# Fitting a helical minibinder around a target tyrosine

A tyrosine sits on a strand of our target, a DUF2190 family protein from Caulobacter, offering a ring to lean on and a hydroxyl for hydrogen bonding. Around it lie mostly small or hydrophobic residues. Nothing here is measured in a lab: structures and binding effects alike are computational predictions.

Target sequence: MSAQIPYAGNPKNIDPGIRVSAVTKSDTAELNARGLYVGTAGDLVITTLEGNDVTFKNVPAGAVLPIYAYKVKQATTAADIVALDVI

Starting binder: SDSEEGLRILYAFALFMYNVNMGASSERIEGMAASITEMIKNVKSKKNKKKYISTFYAHLKQAKKIAKQSGDKEVLKVVKKYMKKLKKLAQ

Predicted starting complex, target first:
Amino acid sequence: MSAQIPYAGNPKNIDPGIRVSAVTKSDTAELNARGLYVGTAGDLVITTLEGNDVTFKNVPAGAVLPIYAYKVKQATTAADIVALDVI
Amino acid sequence: SDSEEGLRILYAFALFMYNVNMGASSERIEGMAASITEMIKNVKSKKNKKKYISTFYAHLKQAKKIAKQSGDKEVLKVVKKYMKKLKKLAQ
Repeated sequence: MSAQIPYAGNPKNIDPGIRVSAVTKSDTAELNARGLYVGTAGDLVITTLEGNDVTFKNVPAGAVLPIYAYKVKQATTAADIVALDVI
Repeated sequence: SDSEEGLRILYAFALFMYNVNMGASSERIEGMAASITEMIKNVKSKKNKKKYISTFYAHLKQAKKIAKQSGDKEVLKVVKKYMKKLKKLAQ
């Protein structure tokens, strides 16, 4: 098994190959994010892999959440959201 | 343009925080912080520059917390250095 997936217990030698894209909040548009950066604090409402909506309350500015998100819903009050994906 | 500049800086913030969270070396963190600081220095709009300084300073505070929790003294040193630089830039 490759140790190139950076969040799965890898040492401090992190693979720099990461792709970023700005996220538009939508109840319908799907994305394939392996992680999310939040630039402006607030609540983050996502749709998980299982198809359930989950709310992360009071996410601070600068947070990186290592979660799979298929949607970032319009109820989200956080802003400047960037999808993170491993190349 | 301001929208292109804003997007470049937003992506740089995201990549910086990603690398901090993943435990990247202090050398890599410092290179990223230096690059971000230079991008902010080159922002022509005083309003936008103030916003980017404030935002990056908040990110450095979060990075400081992460470095303290992980015991990474070298990253902690870099983060404190750039917090000082950003305070000076804000004057």

That tyrosine is the target's Tyr37. The 91-residue binder lays helix 1 across it and the nearby valines, while helix 3 supplies a hydrogen bond. Each variant substitutes binder residues in the best design so far and is compared with that design.

## Met17 to Tyr

Can helix 1 take a ring here? Met17 to Tyr brings a large predicted loss. Methionine rests against the target's Tyr37 and Gly62, whereas the variant cannot be placed reliably. A rigid ring may not fit where a flexible chain does.

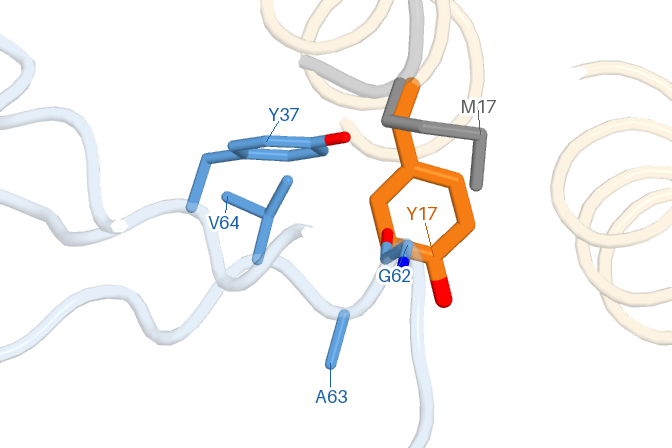
Met17 to Tyr overlaid on the earlier pose near the target's Tyr37 and Gly62, with the old side chain gray, the new one orange and target residues blue. These views use one predicted model apiece and draw its polar contacts as dashes; the description keeps to bonds found in a majority of the models.

## Tyr18 to Phe

Does this hydroxyl matter? Tyr18 to Phe leaves predicted affinity about level, so tyrosine stays. The pose moves, but either ring meets the target's Ile18 and Leu84, suggesting that the ring does the work.

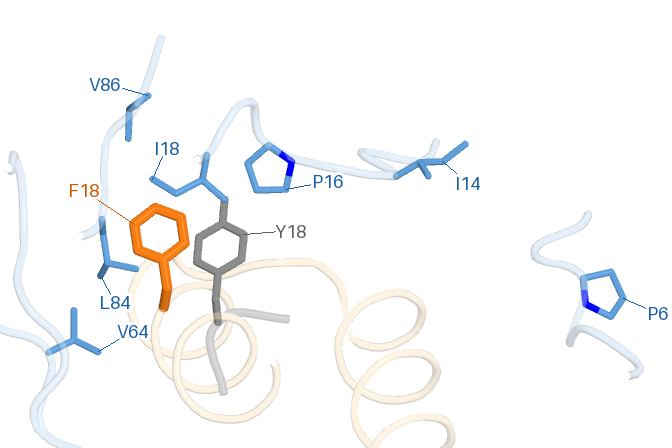
Tyr18 to Phe beside the target's Ile18 and Leu84.

## Phe13 to Tyr

What about adding a hydroxyl on helix 1? Phe13 to Tyr makes little difference in silico and is not kept. Despite a shifted pose, both rings lie against the target's Tyr37, and the hydroxyl finds no partner on the target.

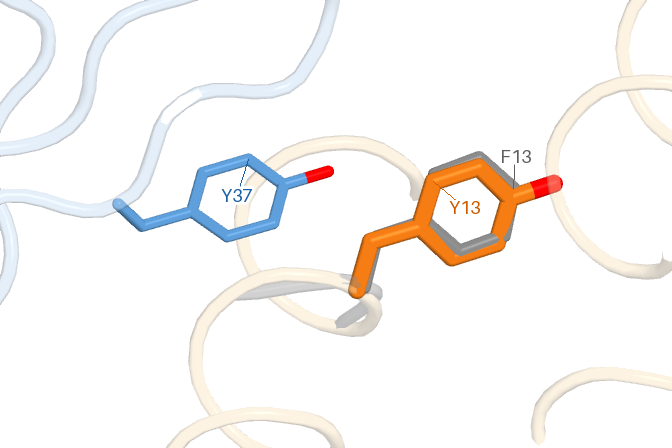
Phe13 to Tyr with the target's Tyr37.

## His59 to Asn

How does a smaller polar residue fare on helix 3? His59 to Asn is predicted to bind more tightly and becomes the best design so far. Asparagine keeps histidine's hydrogen bond and packing with the target's Tyr37 but no longer touches Ala61 and Gly62. The compact amide may let the binder settle better as its pose adjusts.

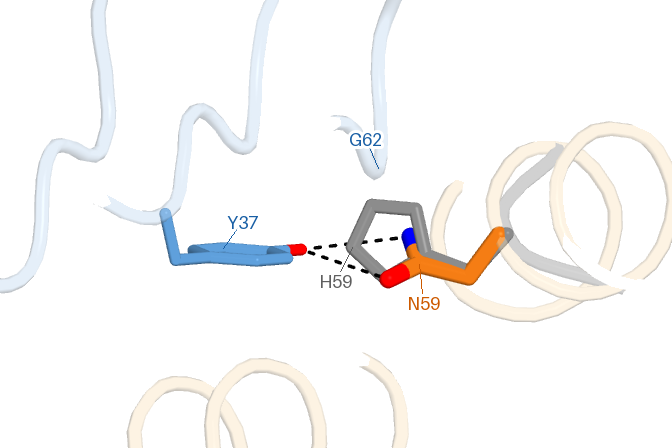
His59 to Asn near the target's Tyr37 and Gly62.

## Tyr11 to Phe

Does this helix 1 ring need its hydroxyl? Predicted binding holds steady with Tyr11 to Phe, which is set aside. Phenylalanine gives up a hydrogen bond to the target's Ala22 backbone and contact with Ala3, yet still covers Val20, Ser21, Ala22 and Val82. That packing seems to count for more than the bond.

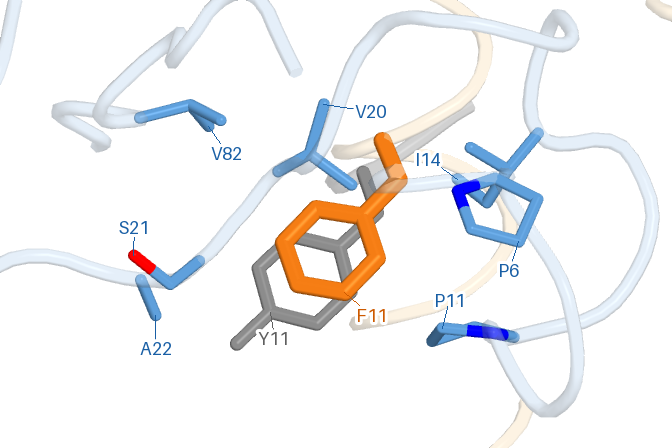
Tyr11 to Phe over the target's Val20, Ser21, Ala22 and Val82.

## Met17 to Thr and Thr55 to His

What happens when helices 1 and 3 both change? With Met17 to Thr and Thr55 to His, predicted affinity falls sharply. Thr17 keeps the target's Tyr37 but trades Gly62 for Val64. Where Thr55 only grazed the target's Gly39, His55 hydrogen-bonds to its backbone and to Tyr37, and touches Asp80.

The binder shifts: its Ala58 reaches the target's Ala61, while its Leu15 and Tyr18 lose the target's Ile18 and Leu84, respectively. The new bonds may not repay the disturbed packing, though neither substitution can be blamed alone.

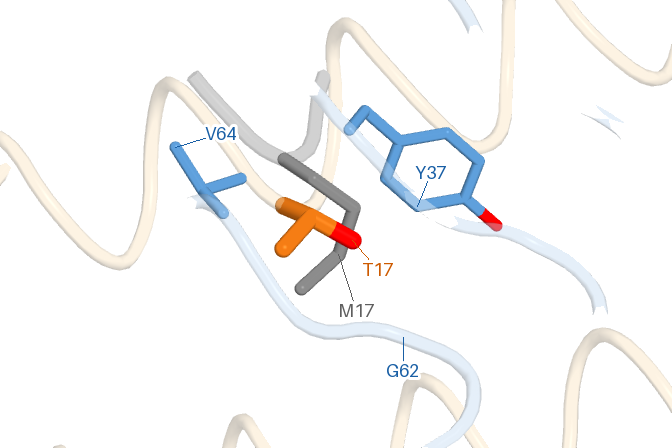
Met17 to Thr near the target's Tyr37, Gly62 and Val64.

## Ala12 to Ile and Met17 to Leu

Do branched hydrophobic residues suit helix 1? Ala12 to Ile with Met17 to Leu underperforms badly in silico, yielding no dependable pose. Ala12 had no lasting target contact, so suspicion falls on losing methionine's fit against the target's Tyr37 and Gly62. Ile12 could also contribute.

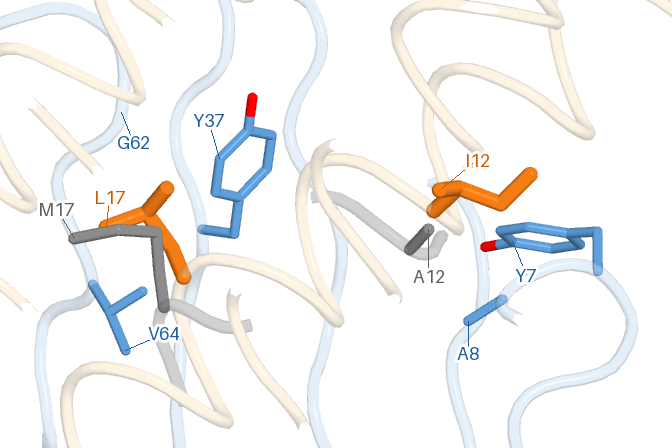
Met17 to Leu and Ala12 to Ile, with target residues including Tyr37 and Gly62.

## Tyr11 to Phe and Met39 to Lys

What does Tyr11 to Phe do alongside Met39 to Lys on helix 2? The pair gives a predicted gain, and both are carried forward. The pose shifts, and Phe11 again keeps the main packing while losing the bond to the target's Ala22. Since it was neutral alone, Lys39 or the combination probably matters. Neither residue at binder position 39 steadily touches the target, so contacts do not explain the gain.

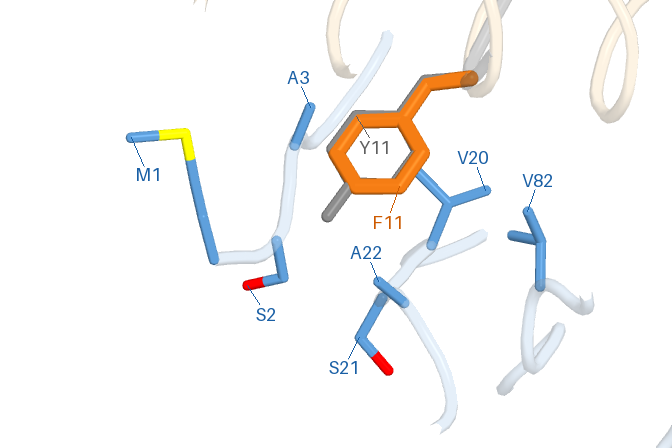
Tyr11 to Phe beside the target's Val20, Ala22 and Val82.

## Tyr18 to Phe and Asn59 to Met

Can two polar groups go at once? Tyr18 to Phe with Asn59 to Met is predicted to bind far more weakly, and its placement is uncertain. Phe18 was tolerated in the starting design, which casts suspicion on Met59. Unlike histidine and asparagine, methionine is poorly suited to hydrogen-bonding with the target's Tyr37.

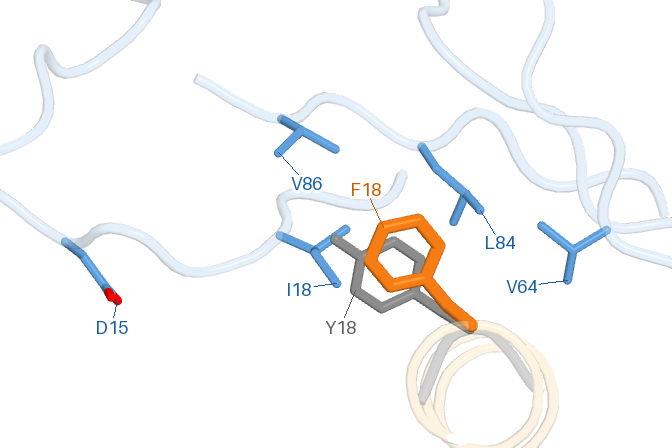
Tyr18 to Phe near the target's Ile18 and Leu84.

## Met22 to Ala

Does trimming this helix 1 side chain register? Met22 to Ala has essentially no predicted effect and is dropped. Neither residue makes sustained contact with the target.

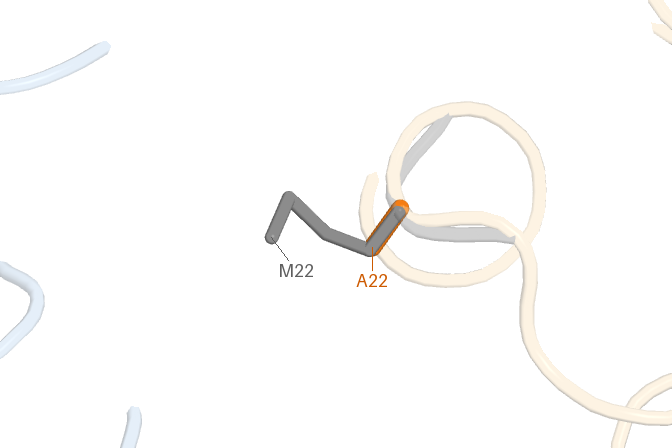
Met22 to Ala, with no target residue close enough to draw.

## Leu15 to Arg

Can a charged residue replace this helix 1 leucine? Predicted affinity rises with Leu15 to Arg, making it the best design so far. Like leucine, arginine lies against the target's Val20, and it adds a hydrogen bond to the backbone of Ile18. Its long stem apparently preserves the packing while its tip reaches the loop.

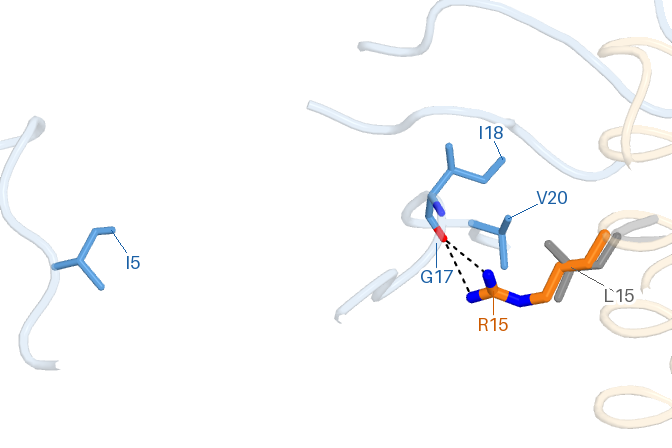
Leu15 to Arg beside the target's Ile18 and Val20.

## Leu10 to Arg and Ala14 to Tyr

How do longer side chains fare here on helix 1? Leu10 to Arg with Ala14 to Tyr produces a steep predicted loss, and no convincing complex emerges. Both original residues touch the target's Tyr37 and Val82, with leucine also meeting Asp80. Crowding or a buried charge could be responsible, but the two cannot be separated.

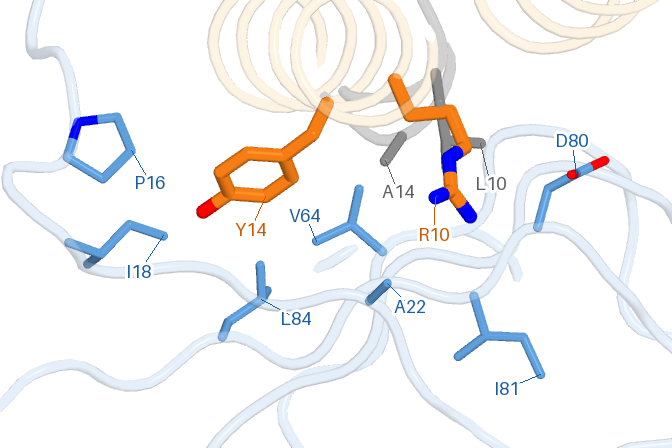
Leu10 to Arg and Ala14 to Tyr, with target residues including Val64, Asp80 and Leu84.

## Ala24 to Tyr

What does a ring do in the loop after helix 1? Ala24 to Tyr performs much the same in silico, so alanine remains. Neither side chain engages the target consistently.

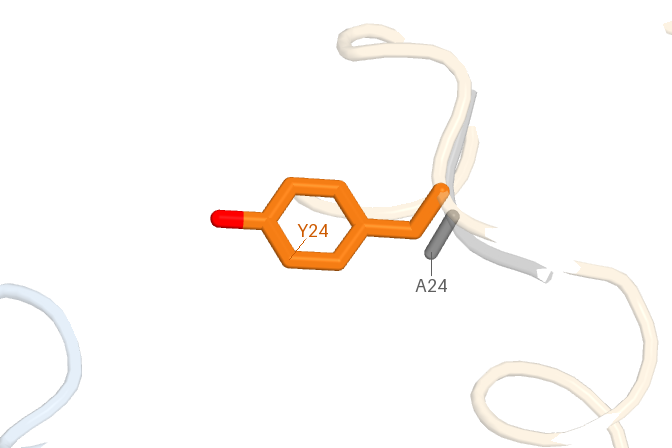
Ala24 to Tyr, with no target residue within drawing range.

## Leu7 to Ile

Does branching matter early in helix 1? Leu7 to Ile leaves the prediction essentially unchanged and is not adopted. Leucine only brushes the target's Ala22, so losing that touch seems to cost little.

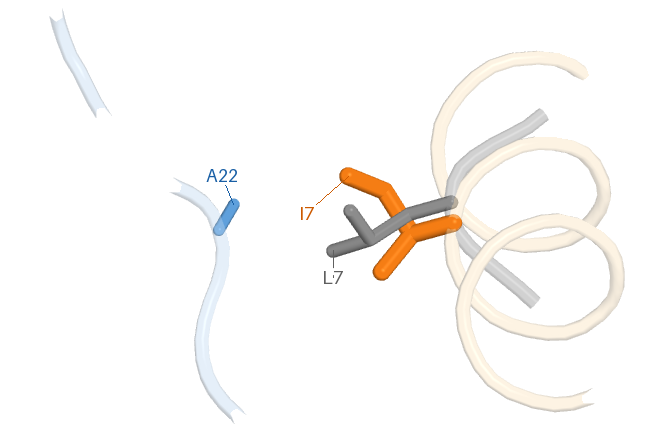
Leu7 to Ile near the target's Ala22.

## Arg15 to Ala

What if this side chain is cut short? Arg15 to Ala underperforms in silico. The bond to the target's Ile18 and the packing on Val20 vanish, and in a shifted pose alanine touches the target's Ile14 instead. The binder's Gln62 also loses the target's Gly62. This supports the idea that arginine's reach matters.

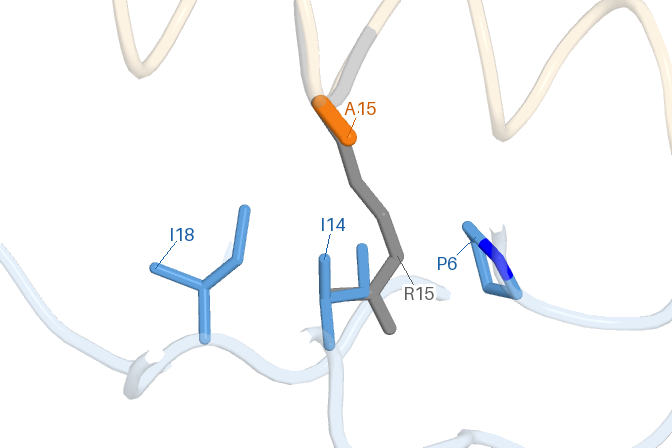
Arg15 to Ala with the target's Pro6, Ile14 and Ile18.

## Gln62 to Leu

How does a hydrophobic residue do at this spot on helix 3? Gln62 to Leu is a draw in silico, and glutamine stays. Contact slides from the target's Pro60 and Gly62 to Gly62 and Ala63, apparently an even trade.

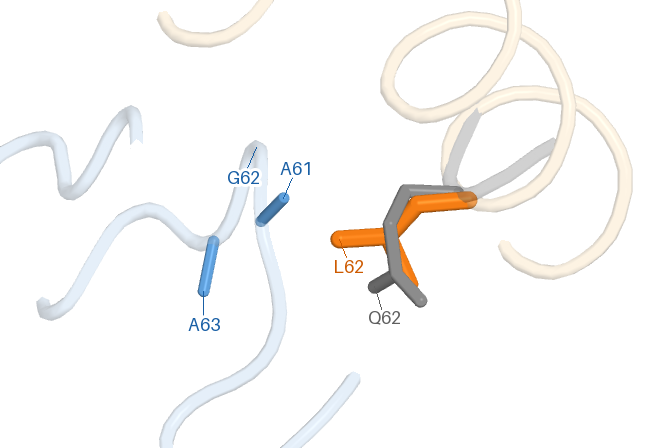
Gln62 to Leu beside the target's Ala61, Gly62 and Ala63.

## Leu10 to Gln and Phe13 to Gln

Can amides stand in for two hydrophobic residues? Leu10 to Gln with Phe13 to Gln is predicted to bind more weakly. Gln10 keeps the target's Asp80 and Val82 and hydrogen-bonds to the Asp80 backbone, but leaves Tyr37, which Gln13 only skims. The binder's Ala58 picks up the target's Ala61. Together, the substitutions probably uncover too much of the tyrosine.

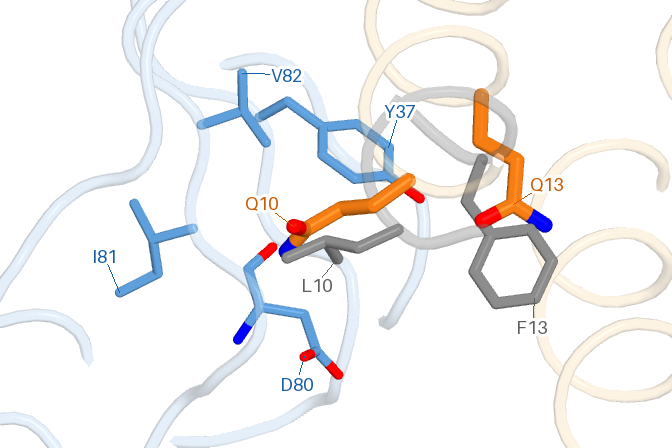
Leu10 to Gln and Phe13 to Gln around the target's Tyr37, Asp80 and Val82.

## What this target wants

The best design overall carries Tyr11 to Phe, Leu15 to Arg, Met39 to Lys and His59 to Asn. It far outperforms the start in silico, with a confidently modelled interface.

Final binder: SDSEEGLRILFAFARFMYNVNMGASSERIEGMAASITEKIKNVKSKKNKKKYISTFYANLKQAKKIAKQSGDKEVLKVVKKYMKKLKKLAQ

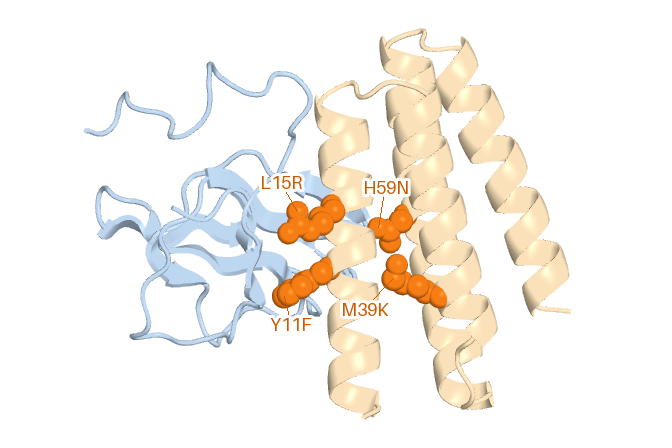
The final complex, with the target pale blue, the binder pale orange and substituted side chains as orange spheres.

The predictions favor a hydrophobic cover for the target's Tyr37, built from the binder's Leu10, a ring at 13, a small Ala14 and a flexible Met17, plus a compact hydrogen-bonding partner in Asn59. Rings at binder positions 11 and 18 suit the patches around the target's Val20 and Ile18, with hydroxyls apparently optional. Arg15 combines packing with a backbone bond, while the binder's Asn21 and Gln62 add contact with the target's Val64 and its Pro60 loop. Lys39 comes along without a clear interface role.

The predictions argue against replacing Met17 or shortening Arg15 to alanine. Paired substitutions also caution against crowding positions 10 and 14, making 10 and 13 polar, or removing the hydrogen-bonding group at 59. New hydrogen bonds look most useful when the packing around them survives.